# Editing a minibinder against a TlpA family protein disulfide reductase

The target was a TlpA family protein disulfide reductase from a Bacteroidota bacterium.

Target sequence: MVKSMLFVILFLSKYCLAQDIADKKFEQFYQDDILKANGIQVVNFWASWCKPCIVELPYFEKINSEIGSNNFKVCLVNLDFNSKFRGAATDFIKNKKIKSKVVHINDTDPNEWINKVDSSWSGAIPATLIYVNGQKVFFKEGEMSYEELKAEILKAENKQN

Starting binder sequence: DEEEEIRKDVLRLHNSLKFLLGQMSMKELAEKMPDPAEFVKKMITWLEELLEKVKDEEIKKLIKATLEIVKDFGKFVEENQ

This is the structural model for those sequences.
């Protein structure tokens, strides 16, 4: 009895302690996390050097913890410039116990993919998108409040039907 | 190899800074950072270490070009503290 409970606790602890940030080219991220995904995907572009990004990141984590399922996922897409700053992103994710999926885009030239996300995007971060079954239904460049984020998710849920 | 990974890492910084500074002012970029002076210091240190380590002349040219961008930003940050 006690050994079985300790084993479960250790297993959950192991699962919560480690989240590797996957490095992907933008095209691979789009295929894996948008086109192949079912339901709603909330995508937030951020970097560890970006103060407004860091301020809003808990809102996305909270949404993920409240709603997350096989059909609703938050993906935090990291744009830190190089391996030196990518370490800071990893430390931030670990220290804040972020459970949302994190992907780092390792393309060397943002001109090759920024416009593919949204033709109106300047590339400034933070930026947020919502996809329903691989189709973009929301894009915003700039900060979002928790209430604004919830309102846009509700709109996306209505489009699922 | 190791120098090719360095090239990609430096190129990402180079292209990202040029892209951002084509979209916003140095003031706007610095305001997005918790500590722009620390960012500049870390990047200069990192690039100078790489410049001493790397043998490929084209990668050295890229590092030097990237250092110029970071140092120009650093001068702005220093003058506008």
């Amino acid at each position: 009895m006690v050994k079985s409970m300790l084993f479960v606790i250790l297993f959950l602890s192991k699962y919560c302690l480690a989240q590797d940030i996957a490095d992907k080219k933008f095209e691979q991220f789009y295929q894996d996390d948008i086109l192949k995904a079912n339901g709603i995907q909330v995508v937030n572009f951020w970097a560890s050097w970006c103060k407004p990004c860091i301020v809003e990141l808990p809102y996305f984590e909270k949404i993920n913890s409240e709603i997350g399922s096989n059909n609703f996922k938050v993906c935090l897409v990291n744009l830190d410039f190089n391996s030196k700053f990518r370490g800071a992103a990893t430390d931030f994710i670990k220290n804040k116990k972020i459970k949302s999926k994190v992907v780092h885009i390792n393309d060397t030239d943002p001109n090759e993919w920024i416009n593919k996300v949204d033709s109106s995007w300047s590339g400034a971060i933070p930026a947020t998108l919502i996809y329903v079954n691989g189709q973009k239904v929301f894009f915003k460049e700039g900060e979002m409040s928790y209430e604004e984020l919830k309102a846009e998710i509700l709109k996306a849920e209505n489009k699922q039907n | 190899d190791e120098e090719e990974e360095i090239r990609k890492d430096v190129l990402r910084l180079h292209n990202s800074l040029k892209f951002l500074l084509g979209q916003m002012s140095m003031k706007e970029l610095a305001e997005k950072m918790p500590d722009p002076a620390e960012f500049v210091k870390k990047m200069i240190t990192w690039l100078e270490e790489l410049l001493e380590k790397v043998k490929d002349e084209e990668i050295k040219k890229l590092i030097k070009a990237t250092l110029e961008i970071v140092k120009d930003f650093g001068k702005f940050v220093e003058e506008n503290q």

All structures and outcomes described here were predicted by a model rather than measured, and real binding may differ.

## Variant 1: Phe19Ala

Relative to the parent sequence, here the starting design, Phe19Ala weakened the predicted association with the target. On the binder's first helix, Phe19 had rested against target residues Pro110, Asn111, Ile114, Ser122 and Gly123, whereas alanine only grazed Pro110 and Asn111. A methyl group probably left too much of this patch uncovered, and new hydrogen bonds elsewhere did not compensate. Phe19 was retained.

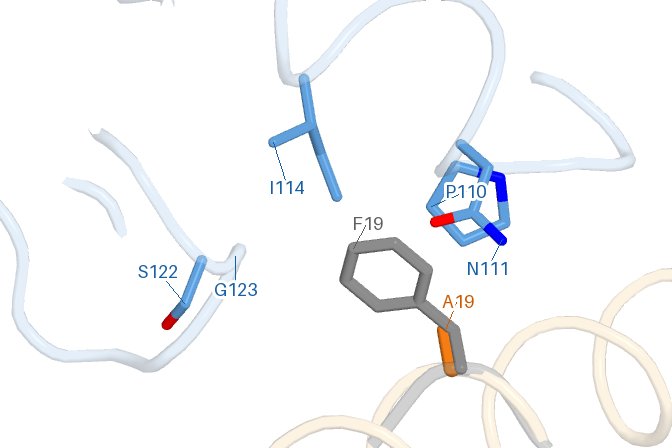
Phe19Ala is shown with the old side chain in gray, the new one in orange, and target Pro110, Asn111, Ile114, Ser122 and Gly123 in blue. Throughout, dashed lines are the polar contacts of just the one model drawn; the text goes by what most predictions agree on, which may be fewer bonds.

## Variant 2: Ser16Asn and Phe39Trp

The binder with Ser16Asn and Phe39Trp was a stronger predicted hit than the parent sequence. On the first helix, Asn16 kept serine's contact with target Phe81 and also reached target Pro110. On the third, Trp39 lay against target Phe81 and Phe85, as phenylalanine had. Either larger side chain might have filled the interface better, but their contributions could not be separated. Both edits were carried forward.

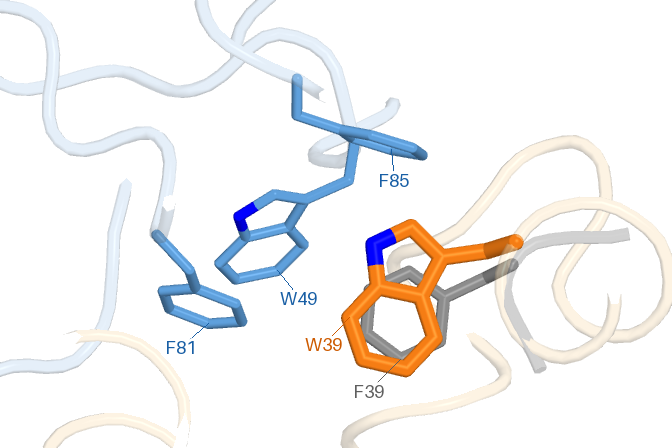
Phe39Trp is shown with target Trp49, Phe81 and Phe85.

## Variant 3: Trp46Tyr

For Trp46Tyr, the predicted outcome was a loss of affinity. Trp46, on the binder's third helix, had spanned target Asn82 and Lys84, while tyrosine touched only Lys84. The broader indole ring seemed to cover this stretch better, and Trp46 stayed.

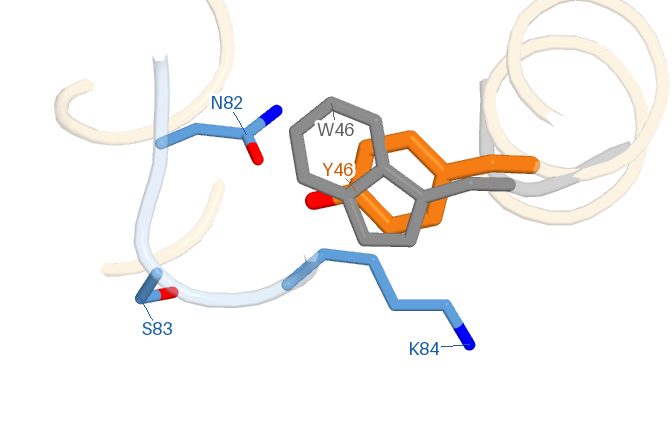
Trp46Tyr is shown with target Asn82, Ser83 and Lys84.

## Variant 4: Met43Leu

Modelled affinity was compromised by Met43Leu. From the third helix, Met43 had reached target Asn82, Lys84 and Phe85. Leucine held on to Phe85 alone, although binder Trp39 picked up a contact with target Trp49. Both side chains are hydrophobic, so the difference probably lay in shape, with methionine's flexible chain extending where branched leucine could not. The edit was dropped.

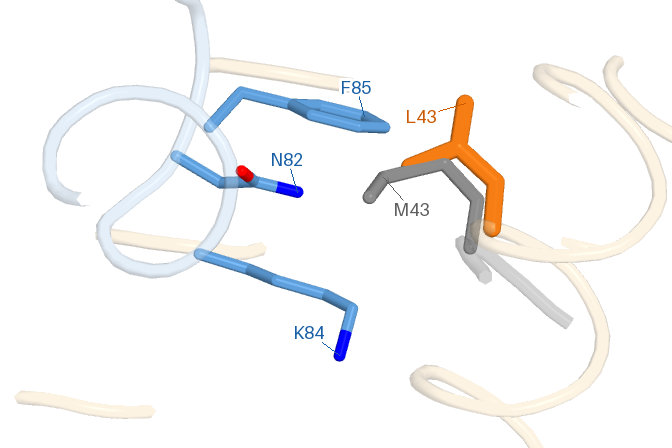
Met43Leu is shown with target Asn82, Lys84 and Phe85.

## Variant 5: Leu13Asn and Phe19Met

In the computational screen, Leu13Asn with Phe19Met was predicted to weaken binding greatly. Both sat on the first helix. Leu13 had leaned on target Phe81; asparagine kept that contact, hydrogen-bonded to the Phe81 backbone and touched target Asn82. Met19 still met target Pro110 and Ile114 and added Gly123, but lost Asn111 and Ser122.

Burying a polar amide and removing an aromatic ring could each have been costly, and this variant did not distinguish them. Neither edit was kept.

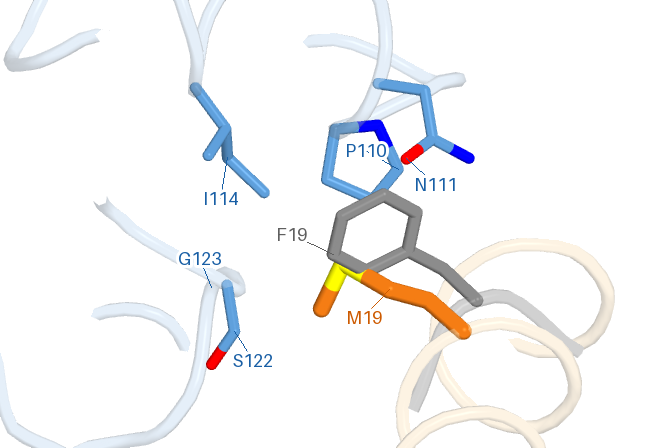
Phe19Met is shown with target Pro110, Asn111, Ile114, Ser122 and Gly123.

## Variant 6: Pro34Ile

Compared with the parent sequence, Pro34Ile strengthened the computed association. In the loop between the binder's second and third helices, Pro34 had touched target Lys51. Isoleucine kept that contact, settled against target Trp49 and formed a backbone-to-backbone hydrogen bond with it. Proline has no amide hydrogen to donate, so the gain plausibly came from a newly available backbone donor together with a hydrophobic side chain beside the indole. Ile34 joined the parent sequence.

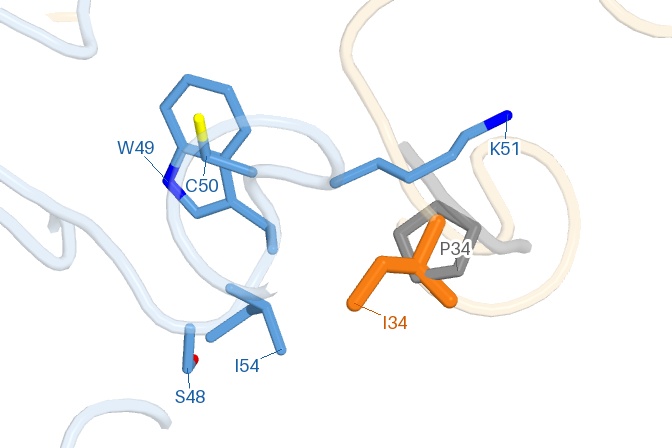
Pro34Ile is shown with target Ser48, Trp49, Cys50, Lys51 and Ile54.

## Variant 7: Asp9Lys

The binder carrying Asp9Lys was a far weaker predicted hit than the parent sequence. Asp9, on the first helix, had contacted target Asn82 and hydrogen-bonded to both the backbone and side chain of target Ser83. Lysine preserved only the side-chain bond. Nearby, binder Arg12 traded its bond to the backbone of target Asn106 for bonds to target Asp80, Phe81 and His104.

A short carboxylate can accept a hydrogen bond from a backbone amide and lysine's amino group cannot, which probably made aspartate the better fit. Asp9 remained.

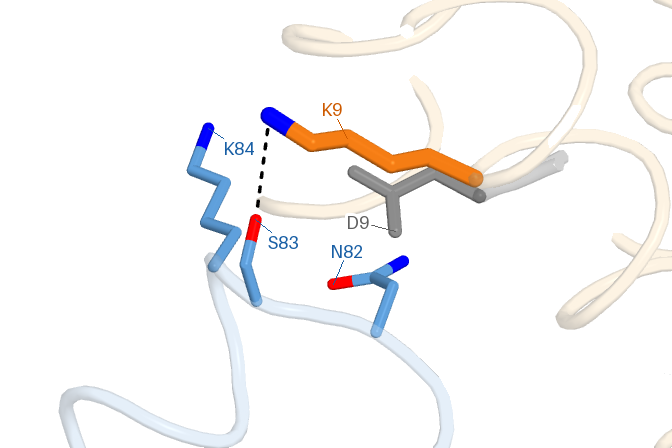
Asp9Lys is shown with target Asn82, Ser83 and Lys84.

## Variant 8: Gln23Lys

The prediction for Gln23Lys was essentially no change in affinity. Gln23, at the end of the first helix, had rested on target Ser122, which lysine merely brushed. That contact apparently contributed little, and the parent sequence stood.

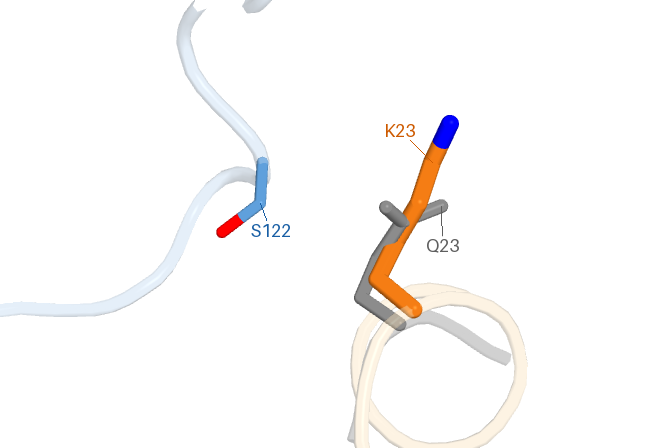
Gln23Lys is shown with target Ser122.

## Variant 9: Trp39Leu

Predicted affinity improved with Trp39Leu. In the current parent sequence, this third-helix tryptophan touched only target Phe81, whereas leucine engaged target Trp49, Phe81 and Phe85 together. Binder Asn16 gained a hydrogen bond to the Phe81 backbone, and binder Asp9 and Arg12 made new contacts with target Asn82 as binder Trp46 lost its own. The smaller side chain may have nested better among the aromatic rings and let its neighbours settle. Leu39 was carried forward.

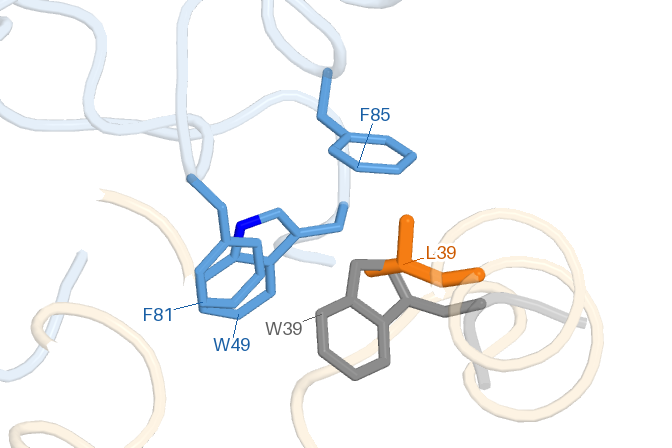
Trp39Leu is shown with target Trp49, Phe81 and Phe85.

## Variant 10: Lys8Val and Leu29Glu

Together, Lys8Val and Leu29Glu were predicted to weaken binding. Position 8, on the first helix, only skimmed target Thr108 with either side chain. Leu29, on the second helix, had lain against target Trp49, but glutamate found no stable partner. Binder Phe19 and Gln23 also lost target Ser122, and binder Met33 lost target Phe81, though binder Arg12 gained hydrogen bonds.

Lost hydrophobic cover on Trp49 seemed the likelier cause, but neither edit was tested alone. Both were discarded.

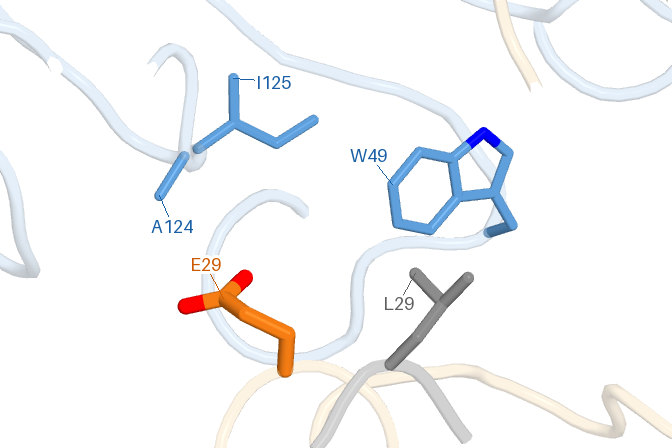
Leu29Glu is shown with target Trp49, Ala124 and Ile125.

## Variant 11: Leu29Phe

Relative to the parent sequence, Leu29Phe did not appreciably alter the modelled association. Phenylalanine maintained the second helix's contact with target Trp49 and extended to target Phe81, while binder Met33 lost its contact with Phe81. One hydrophobic contact may simply have replaced another. Leu29 was kept.

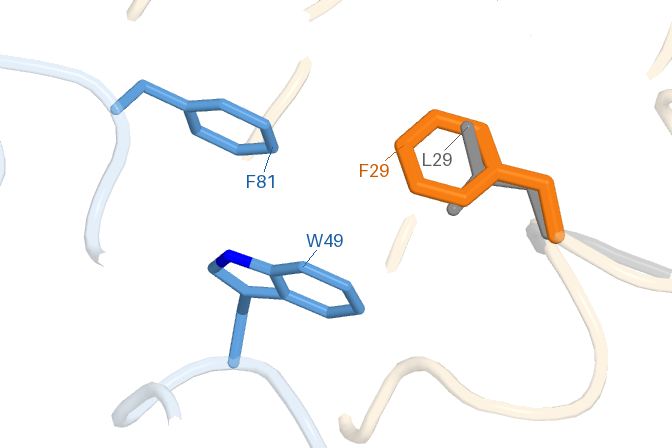
Leu29Phe is shown with target Trp49 and Phe81.

## Variant 12: Arg12Gln

With Arg12Gln, the binder was predicted to be a hit comparable to the parent sequence. Arg12, on the first helix, had lain along target Asn82, Asn106 and Thr108 and hydrogen-bonded to the Asn106 backbone, but its positive charge sat near target Lys25. Glutamine kept the packing without the bond or the charge, and binder Asp9 lost some of its hold on target Asn82 and Ser83. Relief of repulsion may have offset those losses. The edit was not adopted.

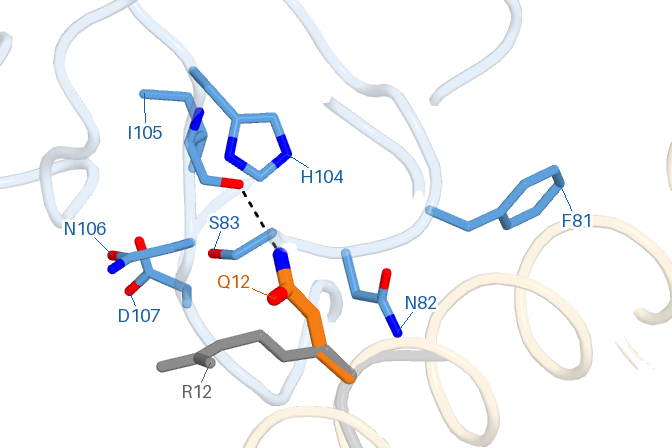
Arg12Gln is shown with target Phe81, Asn82, Ser83 and His104 through Asp107.

## Variant 13: Asn16Glu and Trp46Asp

For Asn16Glu with Trp46Asp, the computed outcome was a loss of affinity. On the first helix, Glu16 still touched target Phe81 but lost asparagine's hydrogen bond to its backbone. On the third, Asp46 formed a salt bridge with target Lys84 but gave up tryptophan's contact with target Phe85. Binder Leu39 also came away from Phe81.

The salt bridge apparently did not repay the losses around these aromatic residues, although the cost could not be assigned to either edit. The parent sequence was unchanged.

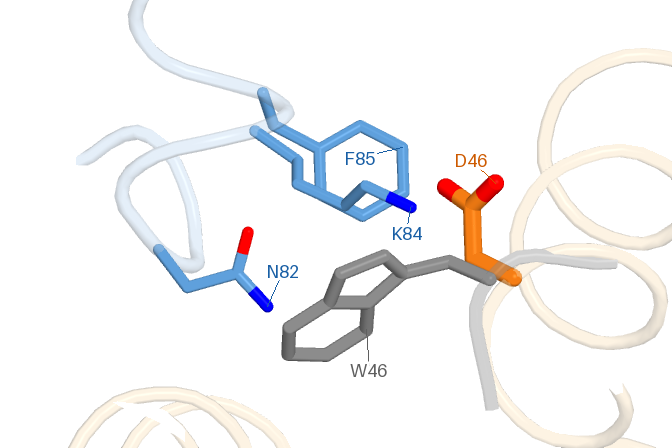
Trp46Asp is shown with target Asn82, Lys84 and Phe85.

## Variant 14: Leu13Glu

Expected affinity was severely compromised by Leu13Glu. Like leucine, this first-helix glutamate contacted target Phe81, and it also touched target Asn82 and hydrogen-bonded to its backbone. However, binder Asp9 lost its packing against Asn82 and its bond to the backbone of target Ser83, and binder Asn16 lost its bond to Phe81.

Stripping water from a carboxylate beside an aromatic ring was probably expensive, as was disturbing the neighbouring bonds. This agreed with the earlier variant containing Leu13Asn, but here position 13 changed alone. Leu13 stayed.

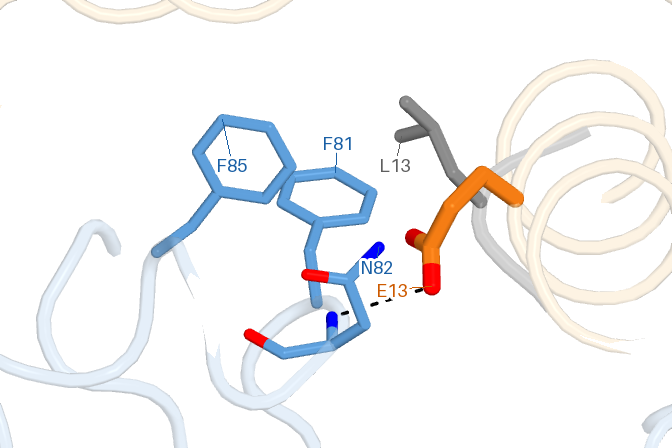
Leu13Glu is shown with target Phe81, Asn82 and Phe85.

## Variant 15: Arg12Met

In the screen, Arg12Met was predicted to leave binding about the same. Methionine preserved the first helix's contacts with target Asn82, Asn106 and Thr108 and added target Phe81. As with glutamine, the Asn106 backbone bond and the like charge near target Lys25 both disappeared, and binder Asp9 loosened on target Asn82 and Ser83. Packing by a long side chain appeared sufficient here, whatever its polarity. Arg12 was retained.

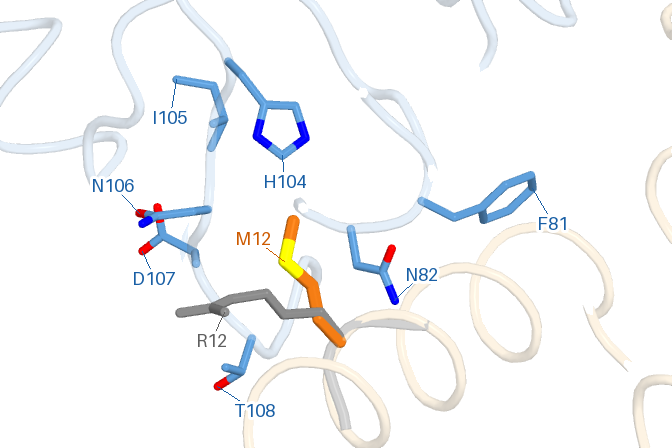
Arg12Met is shown with target Phe81, Asn82 and His104 through Thr108.

## The final design and what the predictions favored

The best design was variant 9, which differed from the start by Ser16Asn, Pro34Ile and Phe39Leu. It was predicted to bind far better than the starting design, with a confidently modelled interface.

Final binder sequence: DEEEEIRKDVLRLHNNLKFLLGQMSMKELAEKMIDPAELVKKMITWLEELLEKVKDEEIKKLIKATLEIVKDFGKFVEENQ

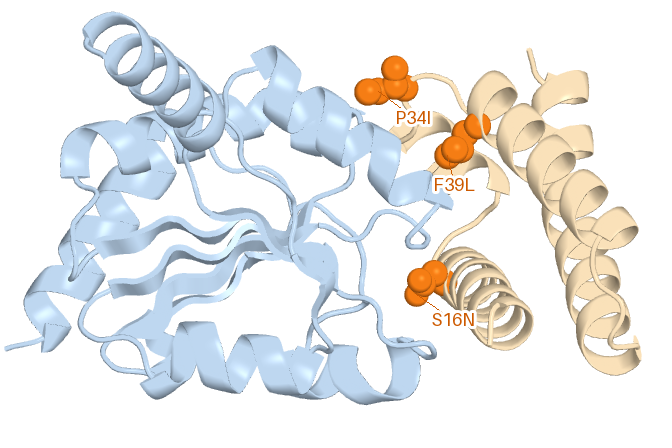
The whole final complex is shown with the target in pale blue, the binder in pale orange, and side chains that differ from the start as orange spheres.

The predictions favored well-fitted hydrophobic cover over target Trp49, Phe81 and Phe85. On the binder, that meant leucine at 13, leucine over tryptophan at 39, methionine over leucine at 43 and tryptophan over tyrosine at 46, with either leucine or phenylalanine at 29. Binder Ile34 offered Trp49 both side-chain contact and a backbone hydrogen bond, while the ring of binder Phe19 covered a separate patch around target Pro110 and Ile114.

Among the binder's polar positions, the model strongly preferred aspartate to lysine at 9, facing target Ser83. Binder Asn16 bonded to the backbone of target Phe81, though its contribution was never isolated. Positions 12 and 23 tolerated the long side chains tried.

The predictions argued against shrinking binder Phe19 to alanine, reversing the charge at 9, and replacing the hydrophobic residues around the target's aromatic cluster with polar or charged ones, most clearly at 13. Variants with such replacements lost predicted affinity even when they gained a hydrogen bond or a salt bridge.